Designing a minibinder against an archaeal DNA polymerase beta subunit

The target is a DNA polymerase beta subunit from Archaea, or possibly one domain of it.

Target sequence: MIELARSWVSSLGFEVSAFLVGSYARGDFNLWSDVDIVLVSDVFSGNPLKRLENLDPPPGFQVIPLTVSEFRRLVEKRNPLAMEALEHGVVLRDDLRIRGGV

Starting binder sequence: PSIRERVEALLNRLESIADRLEAKGSMDDDEKEEVRRTVEEILNAKPSPRELHKMMLLYIWISANFMSPEDQ

The two are predicted to dock like this:
């Protein structure tokens, strides 16, 4: 499962950081979810649903495509998903060095 | 309407709110309550995993761009 996610993320042709997190990190929304892939990249803009249309993730993963500024703001607000990605998520790829400068 | 049709209508409402917020660049207290109520209605309508994912994307985007830490 993790290796499938890592392979897919590695195939993305743009600079991106990516973290695998469990549904428990969504707070109030954790009742229905599989695992999530949080993507952080400045290639994203506008409506997050449109960002998702340009991605083809493997079955069983739900992608959450955020810009760097959106991710940073969610961290500042202590959003559970962003905090889990920042602190405990499985690092799939980290071009932006979000976790890599420990 | 079916469960799927009800959830789809609620998701369209949430997306509509997001579009209005993007256009005006700010969120007032009535809109904060509208967002929270719409999310609650979706959750109570037994959304599928795909529907929950769409709702969460819209909510996280609104939260990142228009909500303060005090709104969380």

All structures and outcomes here are computed predictions, and none has been tested by experiment.

1. Problem: In helix 3 of the binder, W61 rests on target P48 and hydrogen-bonds to target E70, while the S63 backbone bonds to target K77. How do W61->L and S63->G compare with the starting design, the first parent sequence? Solution: The variant ranks worse and is dropped. L61 touches target N47, P48 and E70 without the hydrogen bond, and G63 keeps the backbone bond. Losing the aromatic ring may weaken packing, and flexible glycine may loosen the helix.

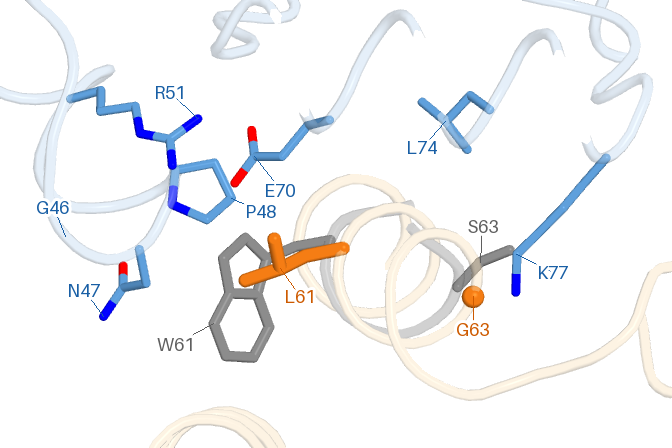
W61->L and S63->G near target P48, E70 and K77, with old side chains gray, new ones orange and target residues blue. These views use one predicted model apiece and draw its polar contacts as dashes; the description keeps to bonds found in a majority of the models.

2. Problem: Binder L52 and I60, both in helix 3, lie against target W32 and L74, respectively. What follows from L52->P and I60->S? Solution: Predicted affinity is far lower, so the parent sequence stays. The binder shifts, P52 has no stable contact, and S60 only grazes target L74 and L81. Proline may distort the helix, while serine is probably too small and polar for those leucines.

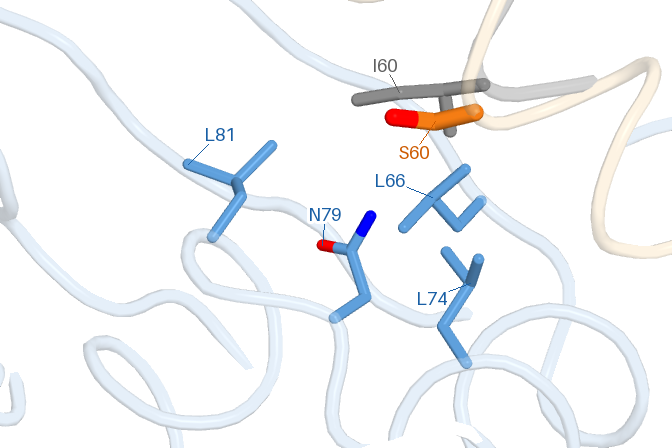
I60->S beside target L66, L74, N79 and L81.

3. Problem: Binder L52 meets target W32, and K54, also in helix 3, meets target L49. How does a variant with L52->D and K54->M fare? Solution: It scores below the parent sequence. M54 still reaches target L49, but D52 finds no lasting partner, and binder V39, L43 and M55 leave target F29. A charge in place of a hydrophobic contact is the likelier cause, though neither replacement is tested alone.

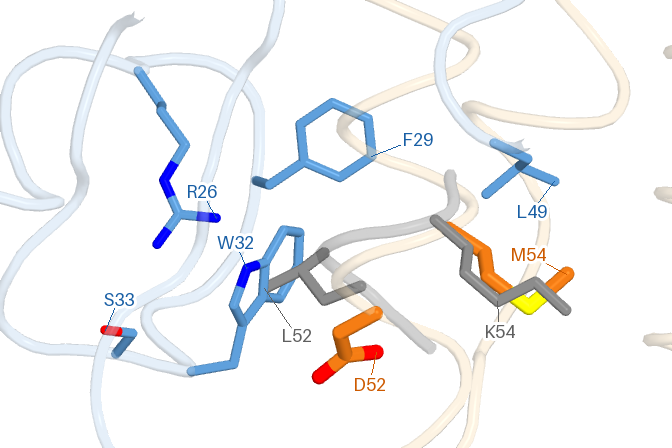
L52->D and K54->M with target F29, W32 and L49.

4. Problem: In helix 3, binder L57 nestles among target P48, L49, L52 and I64, and binder Y59 leans on target F29. What do L57->Y and Y59->I do? Solution: The modelled interface deteriorates. Y57 retains only target L52 and I64, and I59 loses hold of target F29. Tyrosine may be too bulky for this hydrophobic site, and isoleucine too short to stand in for the ring at 59.

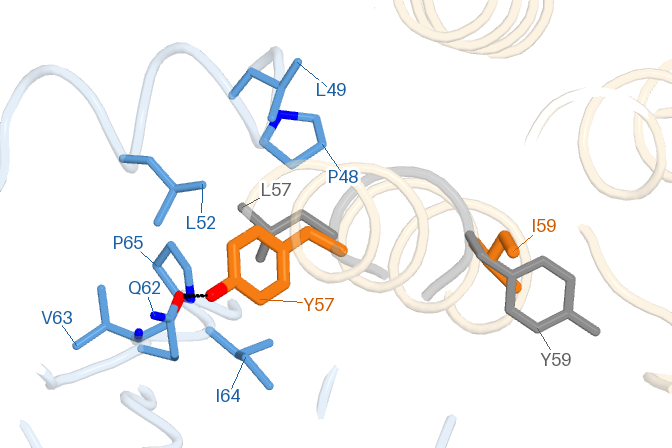
L57->Y and Y59->I with target P48, L49, L52 and I64.

5. Problem: Binder R50 in helix 3 has no regular target partner, whereas K54 touches target L49. What is the effect of R50->Q and K54->V? Solution: The variant ranks about level with the parent sequence, which is kept. Q50 just brushes target Q62, and V54 maintains the contact with target L49. Neither positive charge appears essential, perhaps because lysine meets that leucine through its carbon chain.

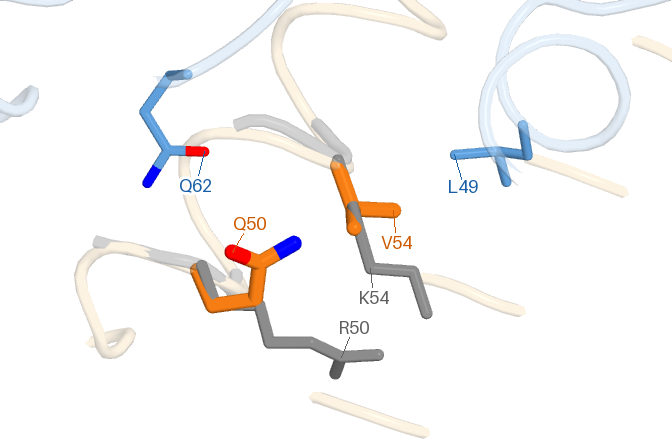
R50->Q and K54->V near target L49 and Q62.

6. Problem: Binder P47 sits in a loop without steady target contact, while L57 occupies the patch formed by target P48, L49, L52 and I64. Where do P47->V and L57->R place the design? Solution: It ranks worse. V47 remains unengaged. R57 hydrogen-bonds to target Q62 and the V63 backbone but gives up target L49 and I64. The new bonds probably fail to repay the cost of putting a charge among hydrophobic residues.

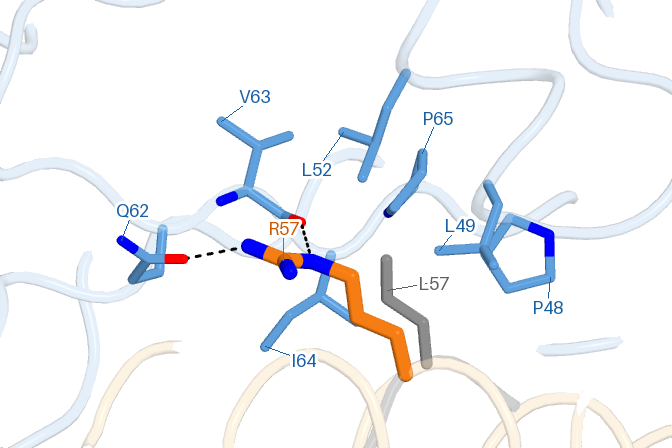
L57->R among target P48, L49, L52, Q62, V63 and I64.

7. Problem: From helix 3, binder M55 contacts target F29 and binder L58 contacts target L49. What happens with M55->Y and L58->M? Solution: The pair is predicted to diminish binding. M58 stays on target L49, but Y55 makes no lasting contact, and binder V39, L43 and Y59 also part from target F29. A rigid ring at 55 may disturb the packing around that phenylalanine.

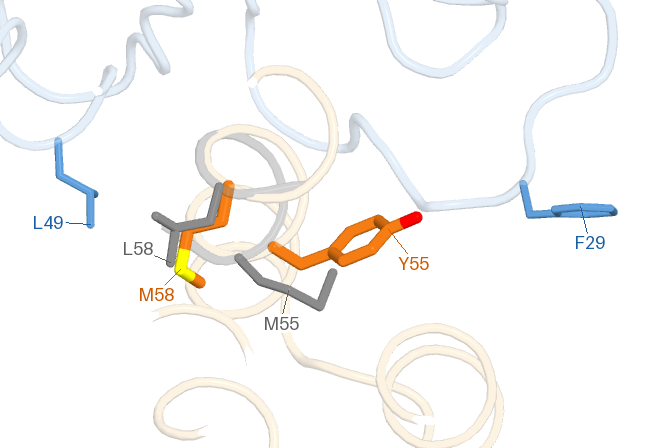
M55->Y and L58->M with target F29 and L49.

8. Problem: Binder L43 in helix 2 touches target F29, and binder K54 lies along target L49. How do L43->M and K54->E compare with the parent sequence? Solution: Predicted affinity is about the same, and neither replacement is kept. M43 only skims target D28, E54 still meets target L49, and binder D19 gains a hydrogen bond to target N47 and a salt bridge to K50. Position 54 seems to tolerate even charge reversal.

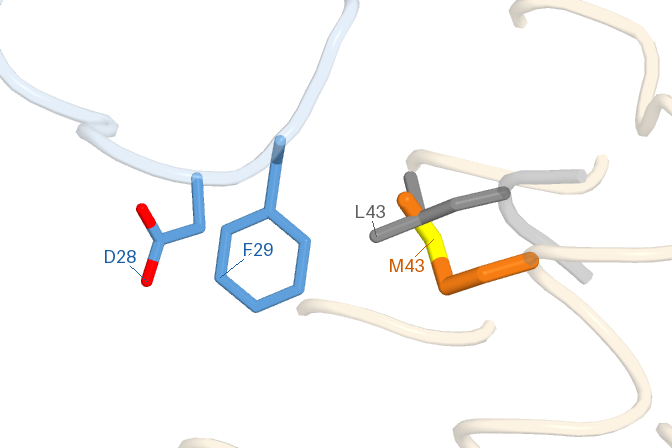
L43->M beside target D28 and F29.

9. Problem: Binder L43 and L58 rest on target F29 and L49, respectively. What comes of L43->W and L58->K? Solution: The variant scores far below the parent sequence. It cannot be placed reliably on the target, so there are no contacts to explain the drop. Tryptophan could crowd its neighbours, and lysine could suit the hydrophobic site at 58 poorly.

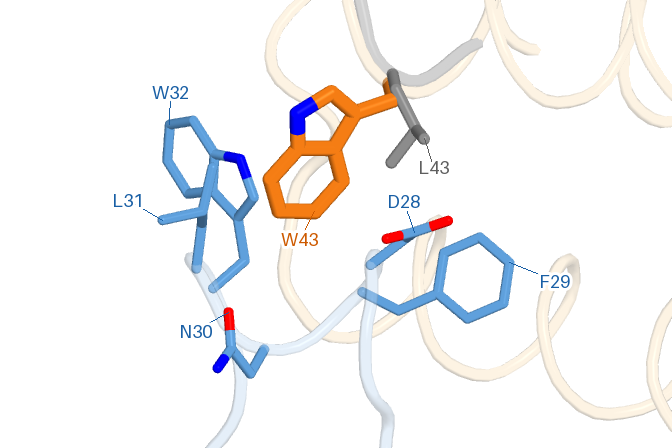
L43->W, laid onto the parent sequence's pose, near target D28, F29, N30, L31 and W32.

10. Problem: Binder L57 contacts target P48, L49, L52 and I64, and binder A64, late in helix 3, sits against target E70 and L74. How does the design respond to L57->F and A64->D? Solution: It ranks far worse, and its position on the target becomes uncertain. Aspartate may be repelled by target E70, and phenylalanine may overfill the leucine's site, but the two effects cannot be separated.

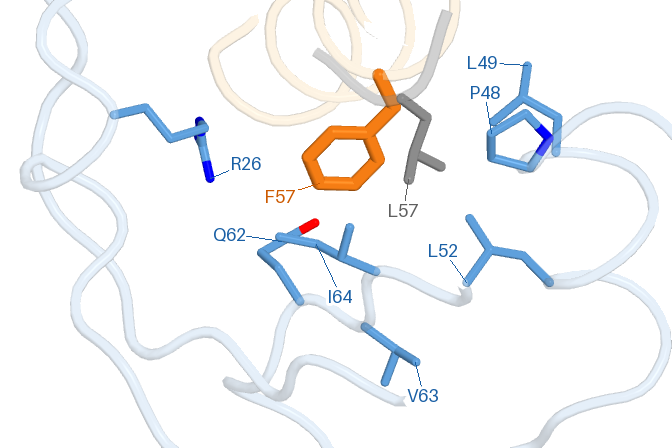
L57->F with target P48, L49, L52 and I64.

11. Problem: Binder H53 in helix 3 touches target Q62 and V63 and hydrogen-bonds to the latter's backbone. One turn along, L57 covers target P48, L49, L52 and I64. What do H53->W and L57->V yield? Solution: The variant scores about even, leaving the parent sequence in place. V57 reaches only target P48 and I64, while W53 preserves the histidine's contacts and adds target L52. The larger ring may compensate for the smaller neighbour.

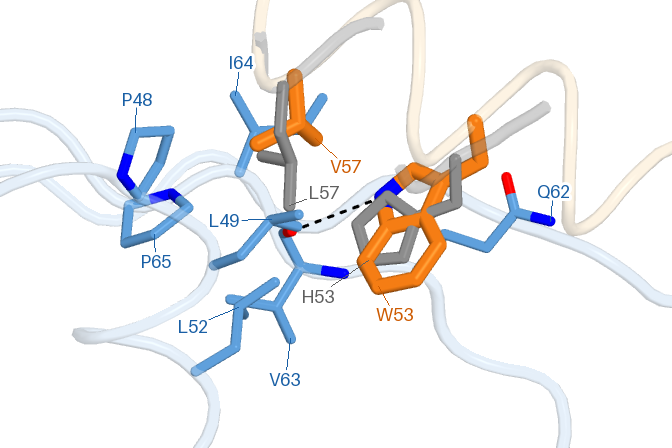
H53->W and L57->V near target P48, L52, Q62, V63 and I64.

12. Problem: With binder H53 on target Q62 and V63, and binder L57 in the adjoining hydrophobic patch, what is the result of H53->L and L57->I? Solution: Predicted affinity is lower. L53 touches only target Q62 and lacks the backbone hydrogen bond, while I57 misses target L52. Here, plausibly, there is no ring at 53 to make up for reduced packing at 57.

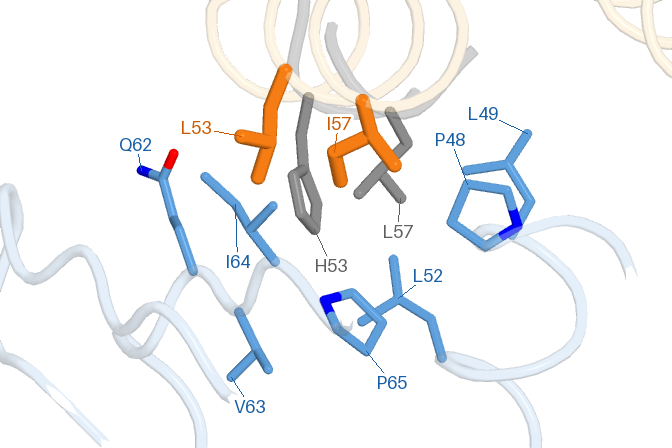
H53->L and L57->I near target P48, L49, L52, Q62 and I64.

13. Problem: Binder D19 in helix 1 lightly touches target N47, and binder S68, in the loop after helix 3, grazes target K77. What do D19->N and S68->T change? Solution: The ranking hardly moves, and the parent sequence stays. N19 still brushes target N47, and T68 has no stable contact. Binder V39 and L43 lose target F29, and binder L52 loses target W32, suggesting that these losses alone do not explain earlier setbacks.

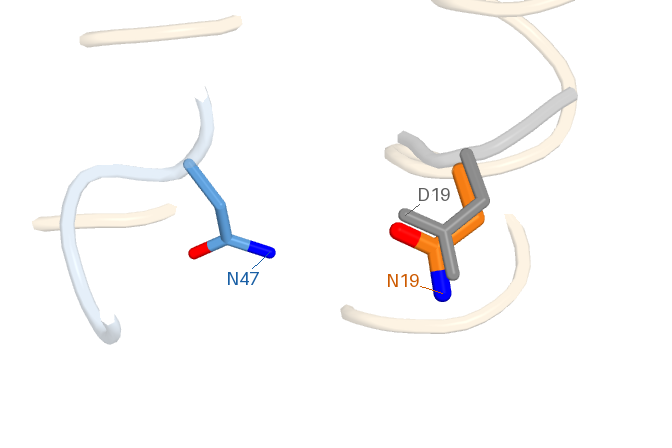
D19->N beside target N47.

14. Problem: Binder K54 and L58 share target L49. How does a variant carrying K54->R and L58->F rank? Solution: It roughly ties with the parent sequence and is not adopted. R54 no longer holds a contact, while F58 spans target P48 and L49. Position 58 apparently has room for a larger hydrophobic group, which may offset any loss at 54.

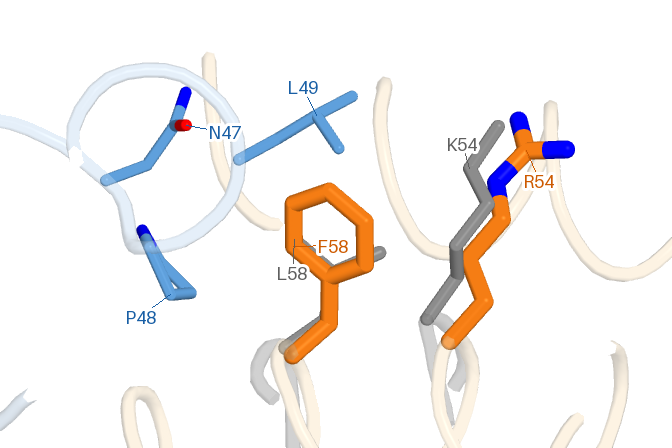
K54->R and L58->F with target N47, P48 and L49.

15. Problem: Binder A45 in helix 2 makes no consistent target contact, and K54 adjoins target L49. What follows from A45->M and K54->E? Solution: Modelled binding is essentially unchanged, so the parent sequence is retained. M45 gains no partner, E54 stays against target L49, and binder D19 forms a hydrogen bond to target N47. Again, the charge at 54 seems to matter little.

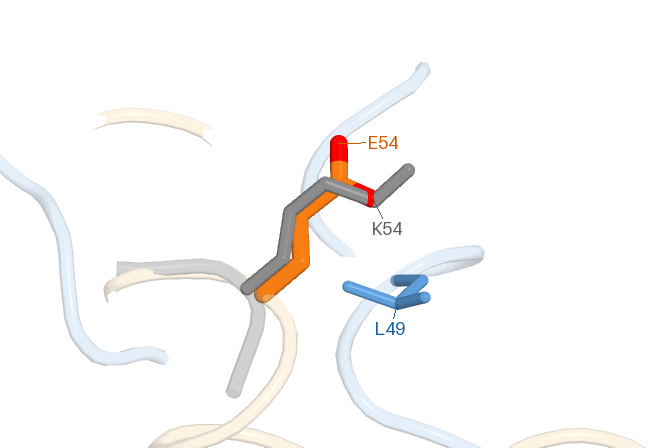
K54->E beside target L49.

16. Problem: Binder L58 touches target L49, while binder W61 covers target P48 and hydrogen-bonds to E70. What is predicted for L58->N and W61->E? Solution: The modelled interface deteriorates sharply, and no dependable arrangement of the complex emerges. Two hydrophobic side chains have become polar or charged, which probably strips the cover from target P48 and L49.

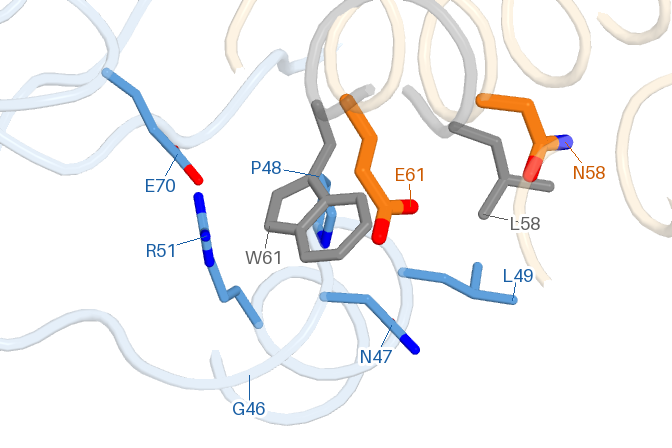
L58->N and W61->E near target P48, L49, R51 and E70.

17. Problem: Binder W61 engages target P48 and E70, and binder S63 reaches target K77 through a backbone hydrogen bond. How do W61->Y and S63->D fare? Solution: The variant ranks far better and becomes the parent sequence. Y61 lies on target G46 and P48, and D63 forms a salt bridge with target K77. In helix 1, binder E15 and D19 engage target N47. Charge pairing and a well-seated ring may both contribute, and the hydrogen bond from 61 to target E70 appears dispensable.

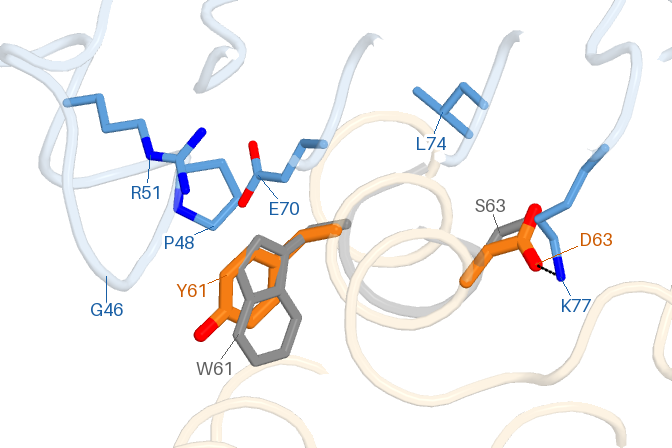
W61->Y and S63->D near target G46, P48, E70 and K77.

18. Problem: In the new parent sequence, binder H53 touches target Q62 and hydrogen-bonds to it and to the V63 backbone, while binder M55 rests on target F29. What do H53->F and M55->L do? Solution: They are predicted to boost binding, and both are carried forward. F53 exchanges the hydrogen bonds for packing against target R26, L31, Q62 and I64. L55 keeps target F29, and binder Y61 adds target N47 and R51. Broader nonpolar packing at 53 is a plausible reason, although L55 may share the credit.

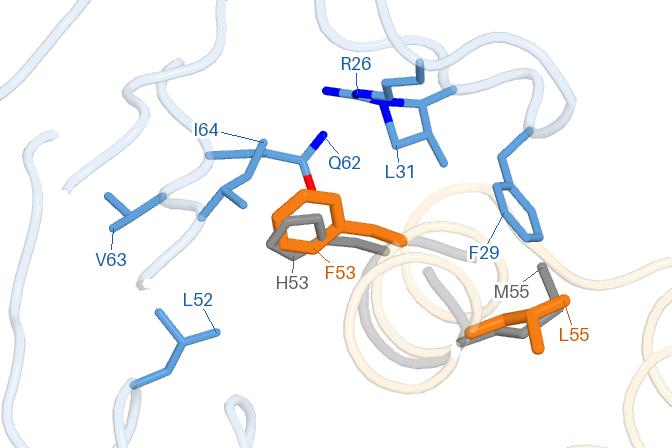
H53->F and M55->L with target R26, F29, L31, Q62 and I64.

The best design overall carries H53->F, M55->L, W61->Y and S63->D. It ranks far better than the starting design, and its interface is predicted with confidence.

Final binder sequence: PSIRERVEALLNRLESIADRLEAKGSMDDDEKEEVRRTVEEILNAKPSPRELFKLMLLYIYIDANFMSPEDQ

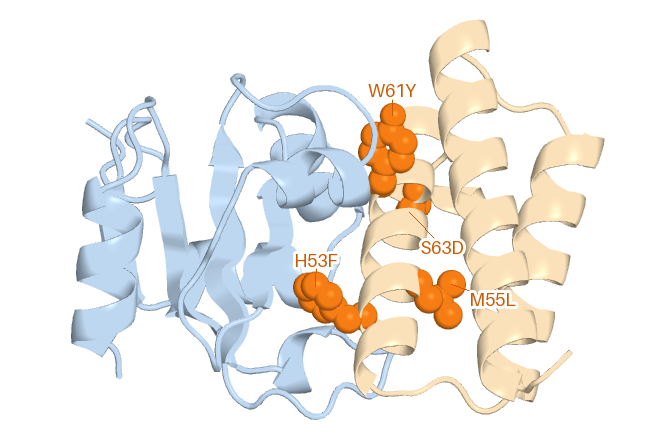
The whole final complex, with the target pale blue, the binder pale orange and the side chains that differ from the start as orange spheres.

The predictions favor a binder whose helix 3 presents a broad hydrophobic surface to this target. At its centre, they prefer leucine at 57 for target P48, L49, L52 and I64, beside an aromatic residue at 53, where phenylalanine reaches target R26, L31, Q62 and I64. Binder L55, M56 and Y59 gather around target F29. A hydrophobic side chain at 58 covers target L49, a tyrosine at 61 lies across target G46 to P48, and binder I60 and the small A64 meet target L74.

Around this core, the predictions favor polar partners: aspartate at 63 for target K77, binder N65 for target E70, and binder E15 and D19 for target N47. Binder position 54 accepts positive, negative and nonpolar side chains.

The predictions argue against a ring or a charge at binder position 57, proline or aspartate at 52, tyrosine at 55, polar residues at 58 or 60, loss of the ring at 61, and an acid at 64 next to target E70. Because every variant carries two replacements, each of these preferences is an inference from paired changes.